A binder for this site on a YwqK family antitoxin from Betaproteobacteria has to satisfy several kinds of chemistry at once. One target helix mixes greasy side chains with an amide and positive charges, while the neighboring loops present an acidic patch and exposed hydrophobic groups. The problem is to cover the nonpolar surface without stranding the polar groups beside it.

Target sequence: MKDFNKNRVNEDALEADDDVVIYNGVPFNGVGFDNFADGSVIEYETEYKNGFPHGMKKKWYKNGELAYSISYFNGLKHGEENHWYPSGQSKLFAVYEYGVKVNSILWNENGEVVERFSISQDSINFTILQKRRLLGWDHDWIT

Starting binder, a helical miniprotein of 65 residues: MSRREEVKEELEALLKRVKEKHPDNPYVEEIEKNFREIIKTAGDKDSYGELKALYQDLKEFEKEQ

The two are predicted to dock like this:
Amino acid sequence: MKDFNKNRVNEDALEADDDVVIYNGVPFNGVGFDNFADGSVIEYETEYKNGFPHGMKKKWYKNGELAYSISYFNGLKHGEENHWYPSGQSKLFAVYEYGVKVNSILWNENGEVVERFSISQDSINFTILQKRRLLGWDHDWIT
Amino acid sequence: MSRREEVKEELEALLKRVKEKHPDNPYVEEIEKNFREIIKTAGDKDSYGELKALYQDLKEFEKEQ
């Protein structure tokens, strides 16, 4: 669903207080974008909520194909992360929850799987994930 | 000093205190590994949320002790 209230602003008009993106003196809500230096095509685009990545962060190759798309929730990776080679072949697929990697697959340019990861229920990072699930995640928690 | 640098310093200080109190604790060691990986891969870019999440992990660990 499209967010009808989001501002779309070139990244050069956004200020960064290192970690909080500011527009017109307040934490930014909207979409920041930037084009390749020659101005011909979009290079990257980030959705922000209260100055933090929230929604999709995307980067394109100059040929217009996606290089990556990464899902964020309140400044943490949450959901799918995908990377592609310039050819359009898959390079990386990962799933995150509250900044913790749950699964990933890595391919080479020939389409062969070269690495798989699935978080173990016995791992300490799974325990960290369980605790983050219980606390939830919002701006009050990360400030 | 930037806010990311402040959080990084606070996290390092908290981590030091927690490690002193709980030497060789596997949970604390894993949080430290995650911290080092964030620093290595982020290059001081958009890592504030991840650092704050680790800080909170340590604070929750302390509450449970």

All structures here are models, and every statement about binding is a prediction drawn from scoring the modeled interface, not a measurement.

Initially, the binder's first helix hydrogen-bonds through Arg3 and Arg4 to target Asp18 and Asp19. Its second helix meets the target helix through Tyr27, Glu30 and Asn34, and its third contributes nonpolar contacts and salt bridges. Each step mutates the parent sequence, meaning the best design so far, and is judged against it.

The first step, Ser2→Thr, is predicted to be harmless but brings no gain. Ser2, in the binder's N-terminal loop, only grazes target Asp18, and threonine makes no persistent contact. The parent sequence is retained.

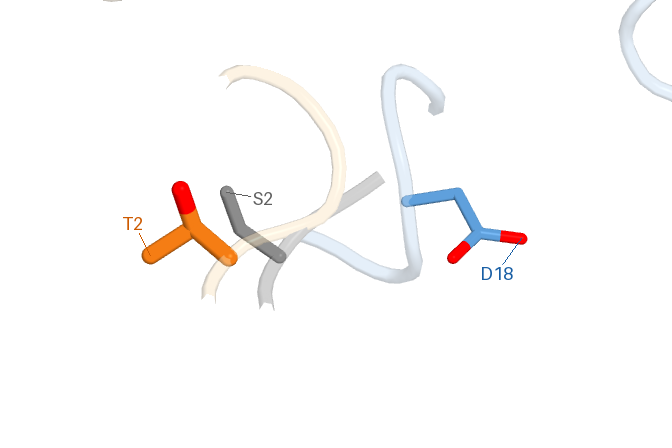
Ser2→Thr near target Asp18, with the old side chain in gray, the new one in orange and target residues in blue. The close-ups each come from a single predicted structure, whose polar contacts are dashed; the text follows the consensus of the predictions, so the two can differ.

Glu30→Asp is predicted to bind far worse. In the binder's second helix, Glu30 lies against target Ile124 and Asn125 and hydrogen-bonds to the latter, whereas the variant cannot be placed reliably on the target. Aspartate keeps the charge but is one methylene shorter, which suggests that reach matters here, although its weaker preference for helices could also contribute.

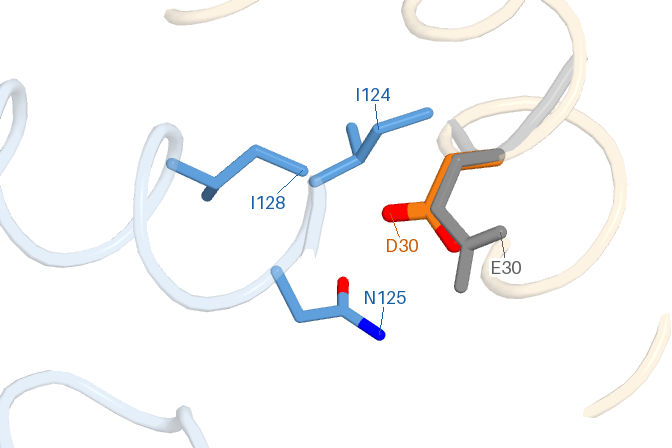
Glu30→Asp overlaid on the earlier design's pose, with target Ile124, Asn125 and Ile128.

With Ala53→Gly/Asp57→Leu, computed binding goes down sharply. Both positions lie in the third helix, where Ala53 rests against target Leu76 and Trp137 and Asp57 forms a salt bridge with target Arg132. Glycine removes a methyl group and tends to loosen a helix, while leucine cannot pair with a charge. No dependable binding mode emerges, and either mutation could be responsible.

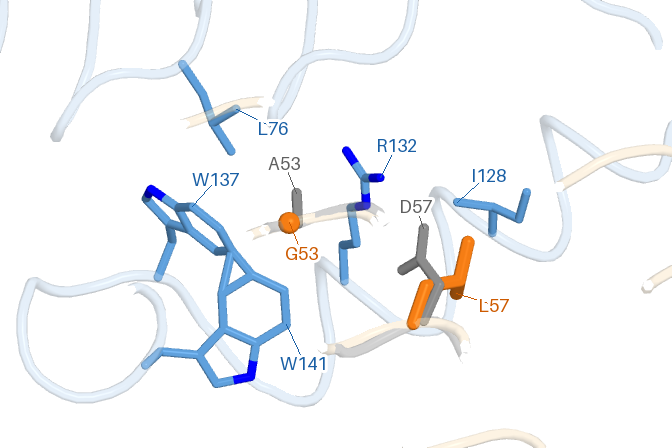
Ala53→Gly/Asp57→Leu overlaid on the earlier design's pose, with target Leu76, Arg132 and Trp137.

Glu50→Ser/Asp57→Gln is much inferior by the score, and its position on the target is uncertain. Glu50, also in the third helix, only brushes target Leu76. Glutamine at 57 can hydrogen-bond but lacks the charge that complements target Arg132. The salt bridge is the more obvious loss, though the serine's effect cannot be separated from it.

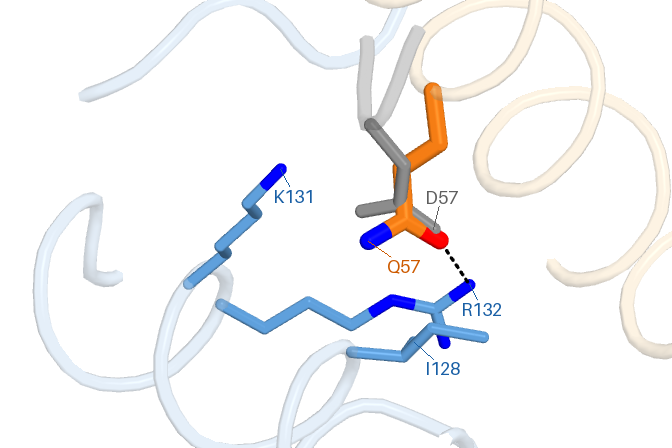
Asp57→Gln with target Ile128, Lys131 and Arg132.

The pair Asn34→Asp/Glu50→Trp is predicted to be very harmful. Asn34, in the second helix, hydrogen-bonds to target Asn125, and aspartate replaces its amide with a charged group that cannot donate such a bond. Tryptophan adds a bulky ring where Glu50 lightly met target Leu76. The model finds no convincing arrangement, so the share of each mutation is unknown.

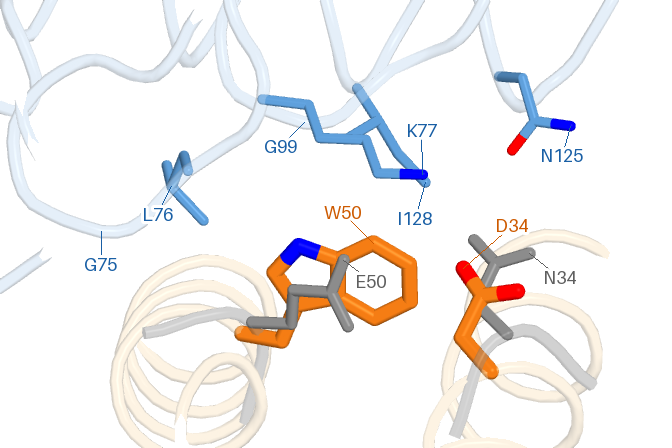
Asn34→Asp/Glu50→Trp with target Gly75, Leu76, Asn125 and Ile128.

Lys52→Leu/Gln56→Thr leaves computed binding about level. In the third helix, Lys52 only skims target Trp137 and Thr143, while leucine settles against target Phe52, Trp141 and Ile142. Threonine at 56 keeps glutamine's faint contact with target Leu135 and adds an equally faint one with Trp141. Leucine looks well matched to these nonpolar neighbors, and the contacts do not explain why the pair gains nothing. Neither mutation is carried forward.

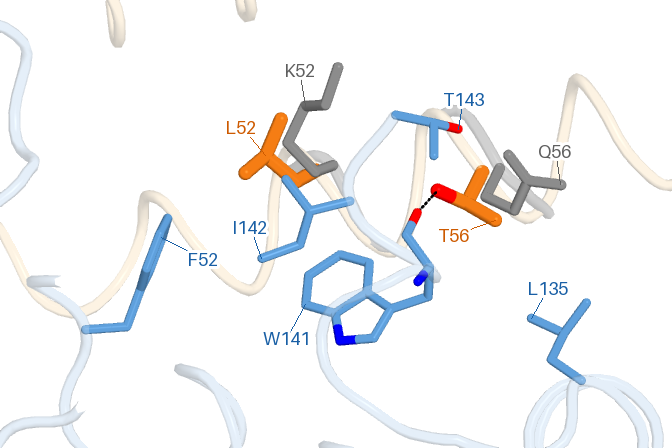
Lys52→Leu/Gln56→Thr with target Phe52, Leu135, Trp141 and Ile142.

Tyr27→His is predicted to bind much worse. From the second helix, the tyrosine covers target Ile124, Thr127, Ile128 and Lys131. With histidine the binder adopts a different pose, in which the new ring touches target Ser123 and Ile124 and hydrogen-bonds to the Ile124 backbone. The smaller, more polar imidazole probably cannot replace a broad aromatic face spread over successive turns of the target helix.

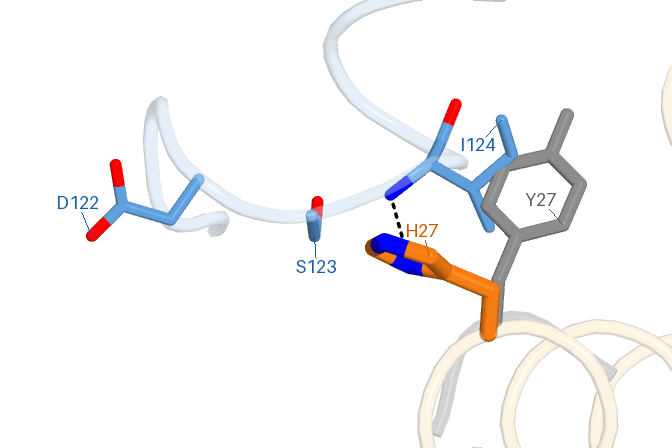
Tyr27→His with the old binder overlaid on the new pose, beside target Asp122, Ser123 and Ile124.

Computed binding drops steeply for Asn34→Asp on its own. The hydrogen bond to target Asn125 gives way to marginal contact with Asn125 and Ile128, and binder Ala53 loses its contact with target Trp137. Since the two side chains are nearly the same size, the likely cause is the missing donor or the added charge. This mutation could by itself account for the earlier result with Asn34→Asp/Glu50→Trp.

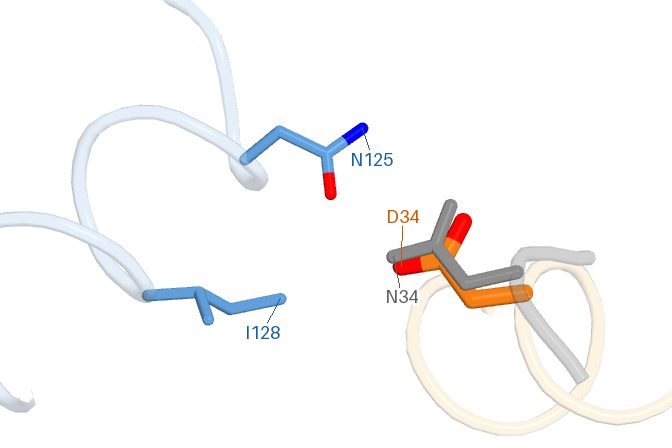
Asn34→Asp with target Asn125 and Ile128.

By the score, Ala53→Arg is far inferior to the parent sequence. Alanine's methyl group fits against target Leu76 and Trp137, but the arginine variant has no well-defined placement. A long, charged side chain is plausibly too large for this nonpolar spot, and may also be repelled by target Arg132 nearby.

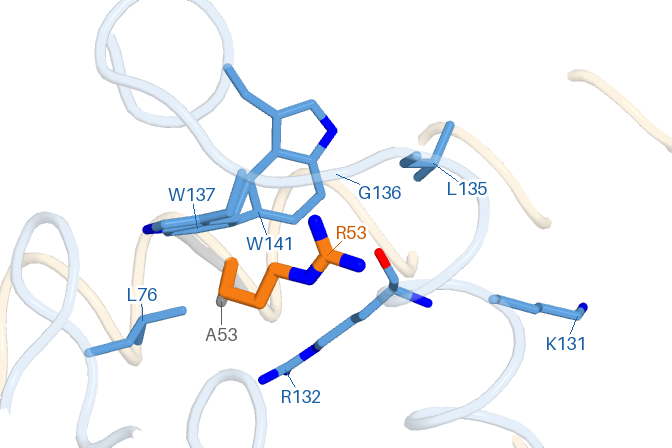
Ala53→Arg overlaid on the earlier design's pose, with target Leu76, Arg132, Leu135 and Trp137.

Glu30→Tyr/Asp57→Ala is predicted to be strongly harmful. A rigid ring replaces the flexible chain that met target Ile124 and Asn125, and alanine removes the carboxylate that paired with target Arg132. The modeled complex is too uncertain to show new contacts, and crowding at 30 cannot be distinguished from the loss of charge at 57.

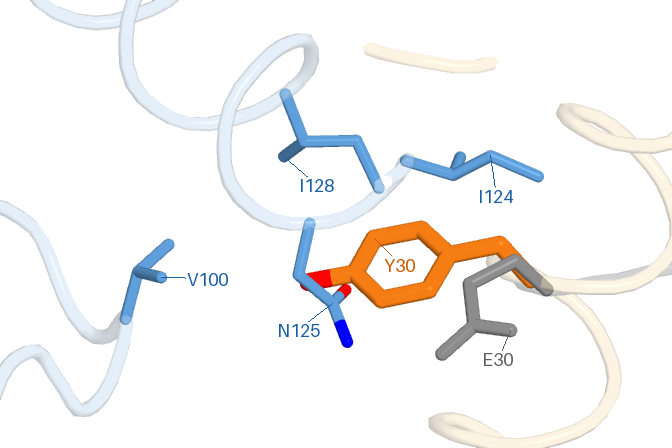
Glu30→Tyr overlaid on the earlier design's pose, with target Val100, Ile124, Asn125 and Ile128.

For Ser2→Asp/Asp57→Phe, computed binding goes down by a wide margin. Aspartate at 2 loses serine's slight contact with target Asp18. The binder shifts to another pose, with Phe57 against target Val100, Asn125 and Ile128 in place of the salt bridge to Arg132. Every replacement of Asp57 so far accompanies a large predicted loss, which points to the value of that ion pair, but each comes with a second mutation.

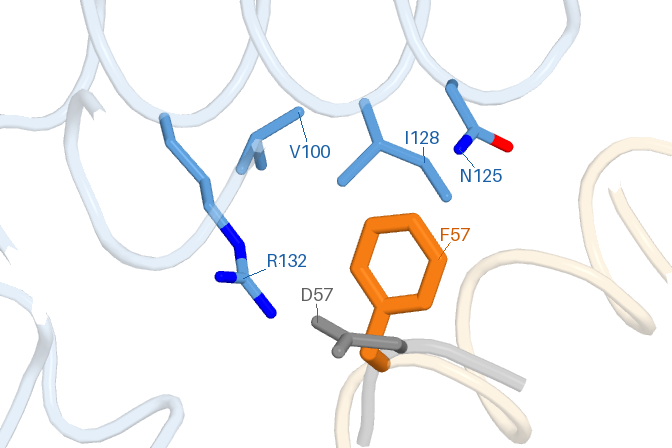
Asp57→Phe with the old binder overlaid on the new pose, beside target Val100, Asn125, Ile128 and Arg132.

Glu50→Arg is predicted to bind better and becomes the parent sequence. Like the glutamate, the arginine makes only glancing contact with target Leu76. The differences appear elsewhere: binder Tyr48 now lies against target Ile142 and hydrogen-bonds to its backbone, while binder Asp46 loses a salt bridge to target Lys57. Reversing the charge may subtly reseat the third helix, but the contacts at position 50 do not explain the gain.

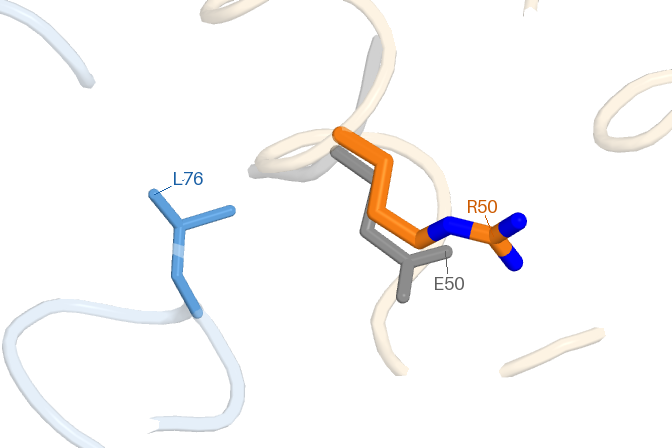
Glu50→Arg beside target Leu76.

In the Arg50 background, Asn34→Asp is predicted to bind worse, a clear loss though a smaller one than before. Again the hydrogen bond to target Asn125 is replaced by weak contact with Asn125 and Ile128, and binder Ala53 parts from target Trp137. The same pattern in two backgrounds strengthens the case for a neutral amide here, and Asn34 stays.

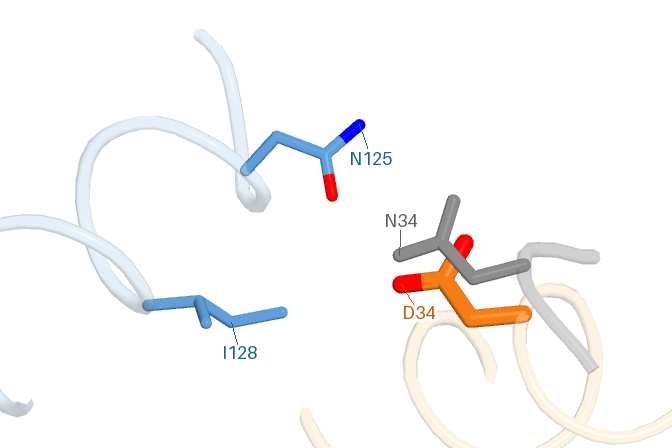
Asn34→Asp in the Arg50 background, with target Asn125 and Ile128.

Glu30→Gln/Gly49→Ala is superior by the score, and both mutations enter the parent sequence. Glutamine preserves glutamate's length and its contact with target Ile124 and Asn125, although the hydrogen bond is no longer seen. In the third helix, Gly49 only skirts target Gly75, Leu76, Trp137 and Ile142, whereas alanine sits firmly against Gly75 and Leu76. Its methyl group may fill a small gap and steady the helix, but neither mutation is tested alone, so the credit belongs to the pair.

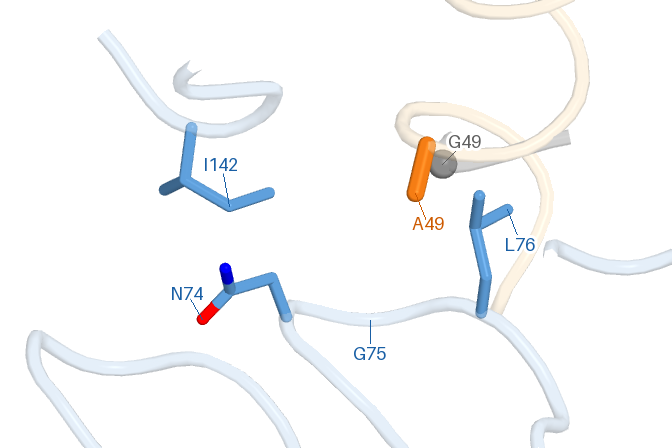
Gly49→Ala with target Asn74, Gly75, Leu76 and Ile142.

Val7→Glu sends computed binding far down. Val7, in the first helix, has no lasting contact with the target, yet the variant cannot be docked with any certainty. Interface contacts do not explain this. The valine may help hold the binder's helices together, a role that a carboxylate would fill poorly, and it is kept.

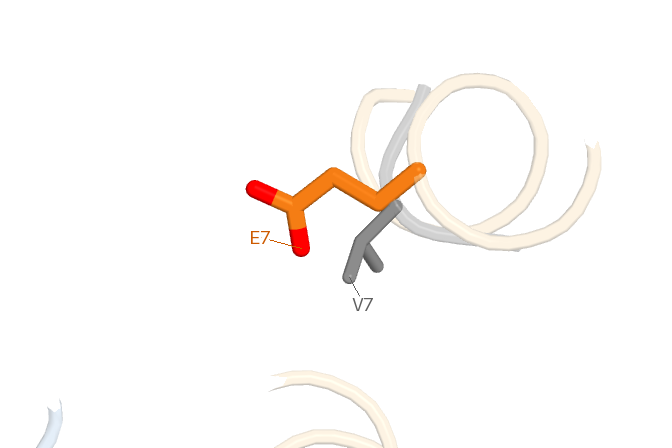
Val7→Glu, with no target residue close enough to be drawn.

Ser2→Thr/Lys59→Glu is predicted to be neutral. Ser2 hydrogen-bonds to target Asp18 in the current parent sequence, and threonine trades that bond for simple contact. Neither lysine nor glutamate at 59, in the third helix, engages the target. Elsewhere, binder Ala53 gains contact with target Leu76, and binder Gln56 moves from target Trp141 to Leu135 and Trp137. These exchanges appear to balance, and the pair is not adopted.

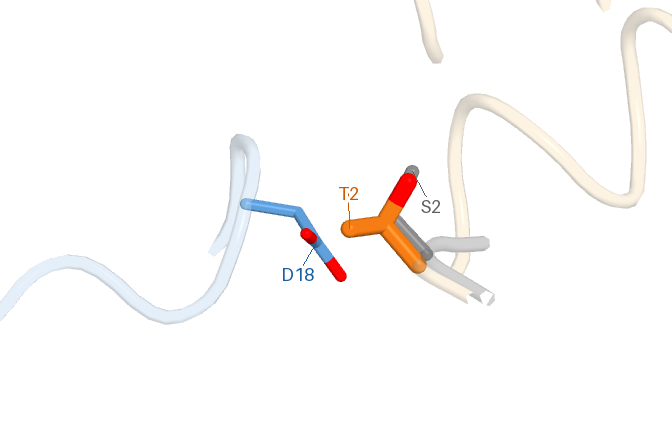
Ser2→Thr beside target Asp18.

The best design overall carries Glu30→Gln/Gly49→Ala/Glu50→Arg. It is predicted to bind better than the starting binder, and its interface is modeled with confidence.

Final sequence: MSRREEVKEELEALLKRVKEKHPDNPYVEQIEKNFREIIKTAGDKDSYARLKALYQDLKEFEKEQ

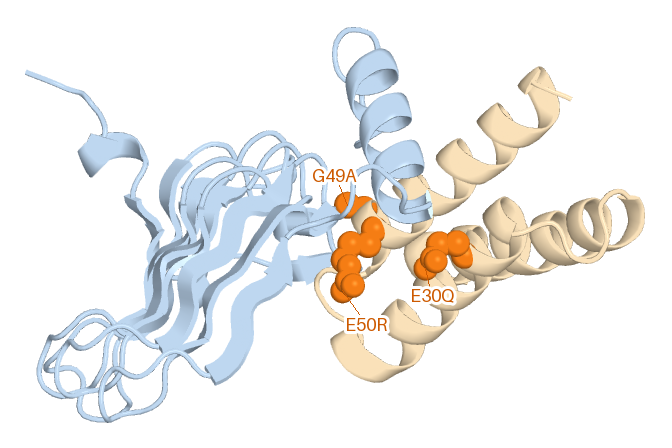
The final complex, with the target in pale blue, the binder in pale orange and the side chains that differ from the start as orange spheres.

Against the target helix, the predictions favor a broad aromatic ring at binder position 27, covering Ile124, Thr127, Ile128 and Lys131, and a neutral amide at 34 that hydrogen-bonds to Asn125. Position 30 appears to need the reach of glutamate or glutamine, without requiring a charge. Binder Asp57 and Glu64 complement target Arg132 and Lys131, though the evidence for Asp57 comes from paired mutations and Glu64 is never varied.

Near target Gly75 and Leu76, the predictions favor alanine at binder position 49, introduced together with Gln30, alanine retained at 53, and arginine over glutamate at 50. In the final model, binder Arg3 and Arg4 form salt bridges with target Asp17 and Asp19, Tyr48 lies against target Asp19 and Phe52, and Gln56 meets target Trp141, although the roles of these contacts are not tested individually.

The mutations to avoid, on the computed evidence, are histidine at 27, aspartate at 30 or 34, arginine at 53, glutamate at 7 and, less certainly, any that removes the charge at 57. Extra hydrophobic contact around binder position 52 brings no predicted gain in the one pair tried. The favored design keeps its polar groups matched and fits side chains of suitable size to the nonpolar surface between them.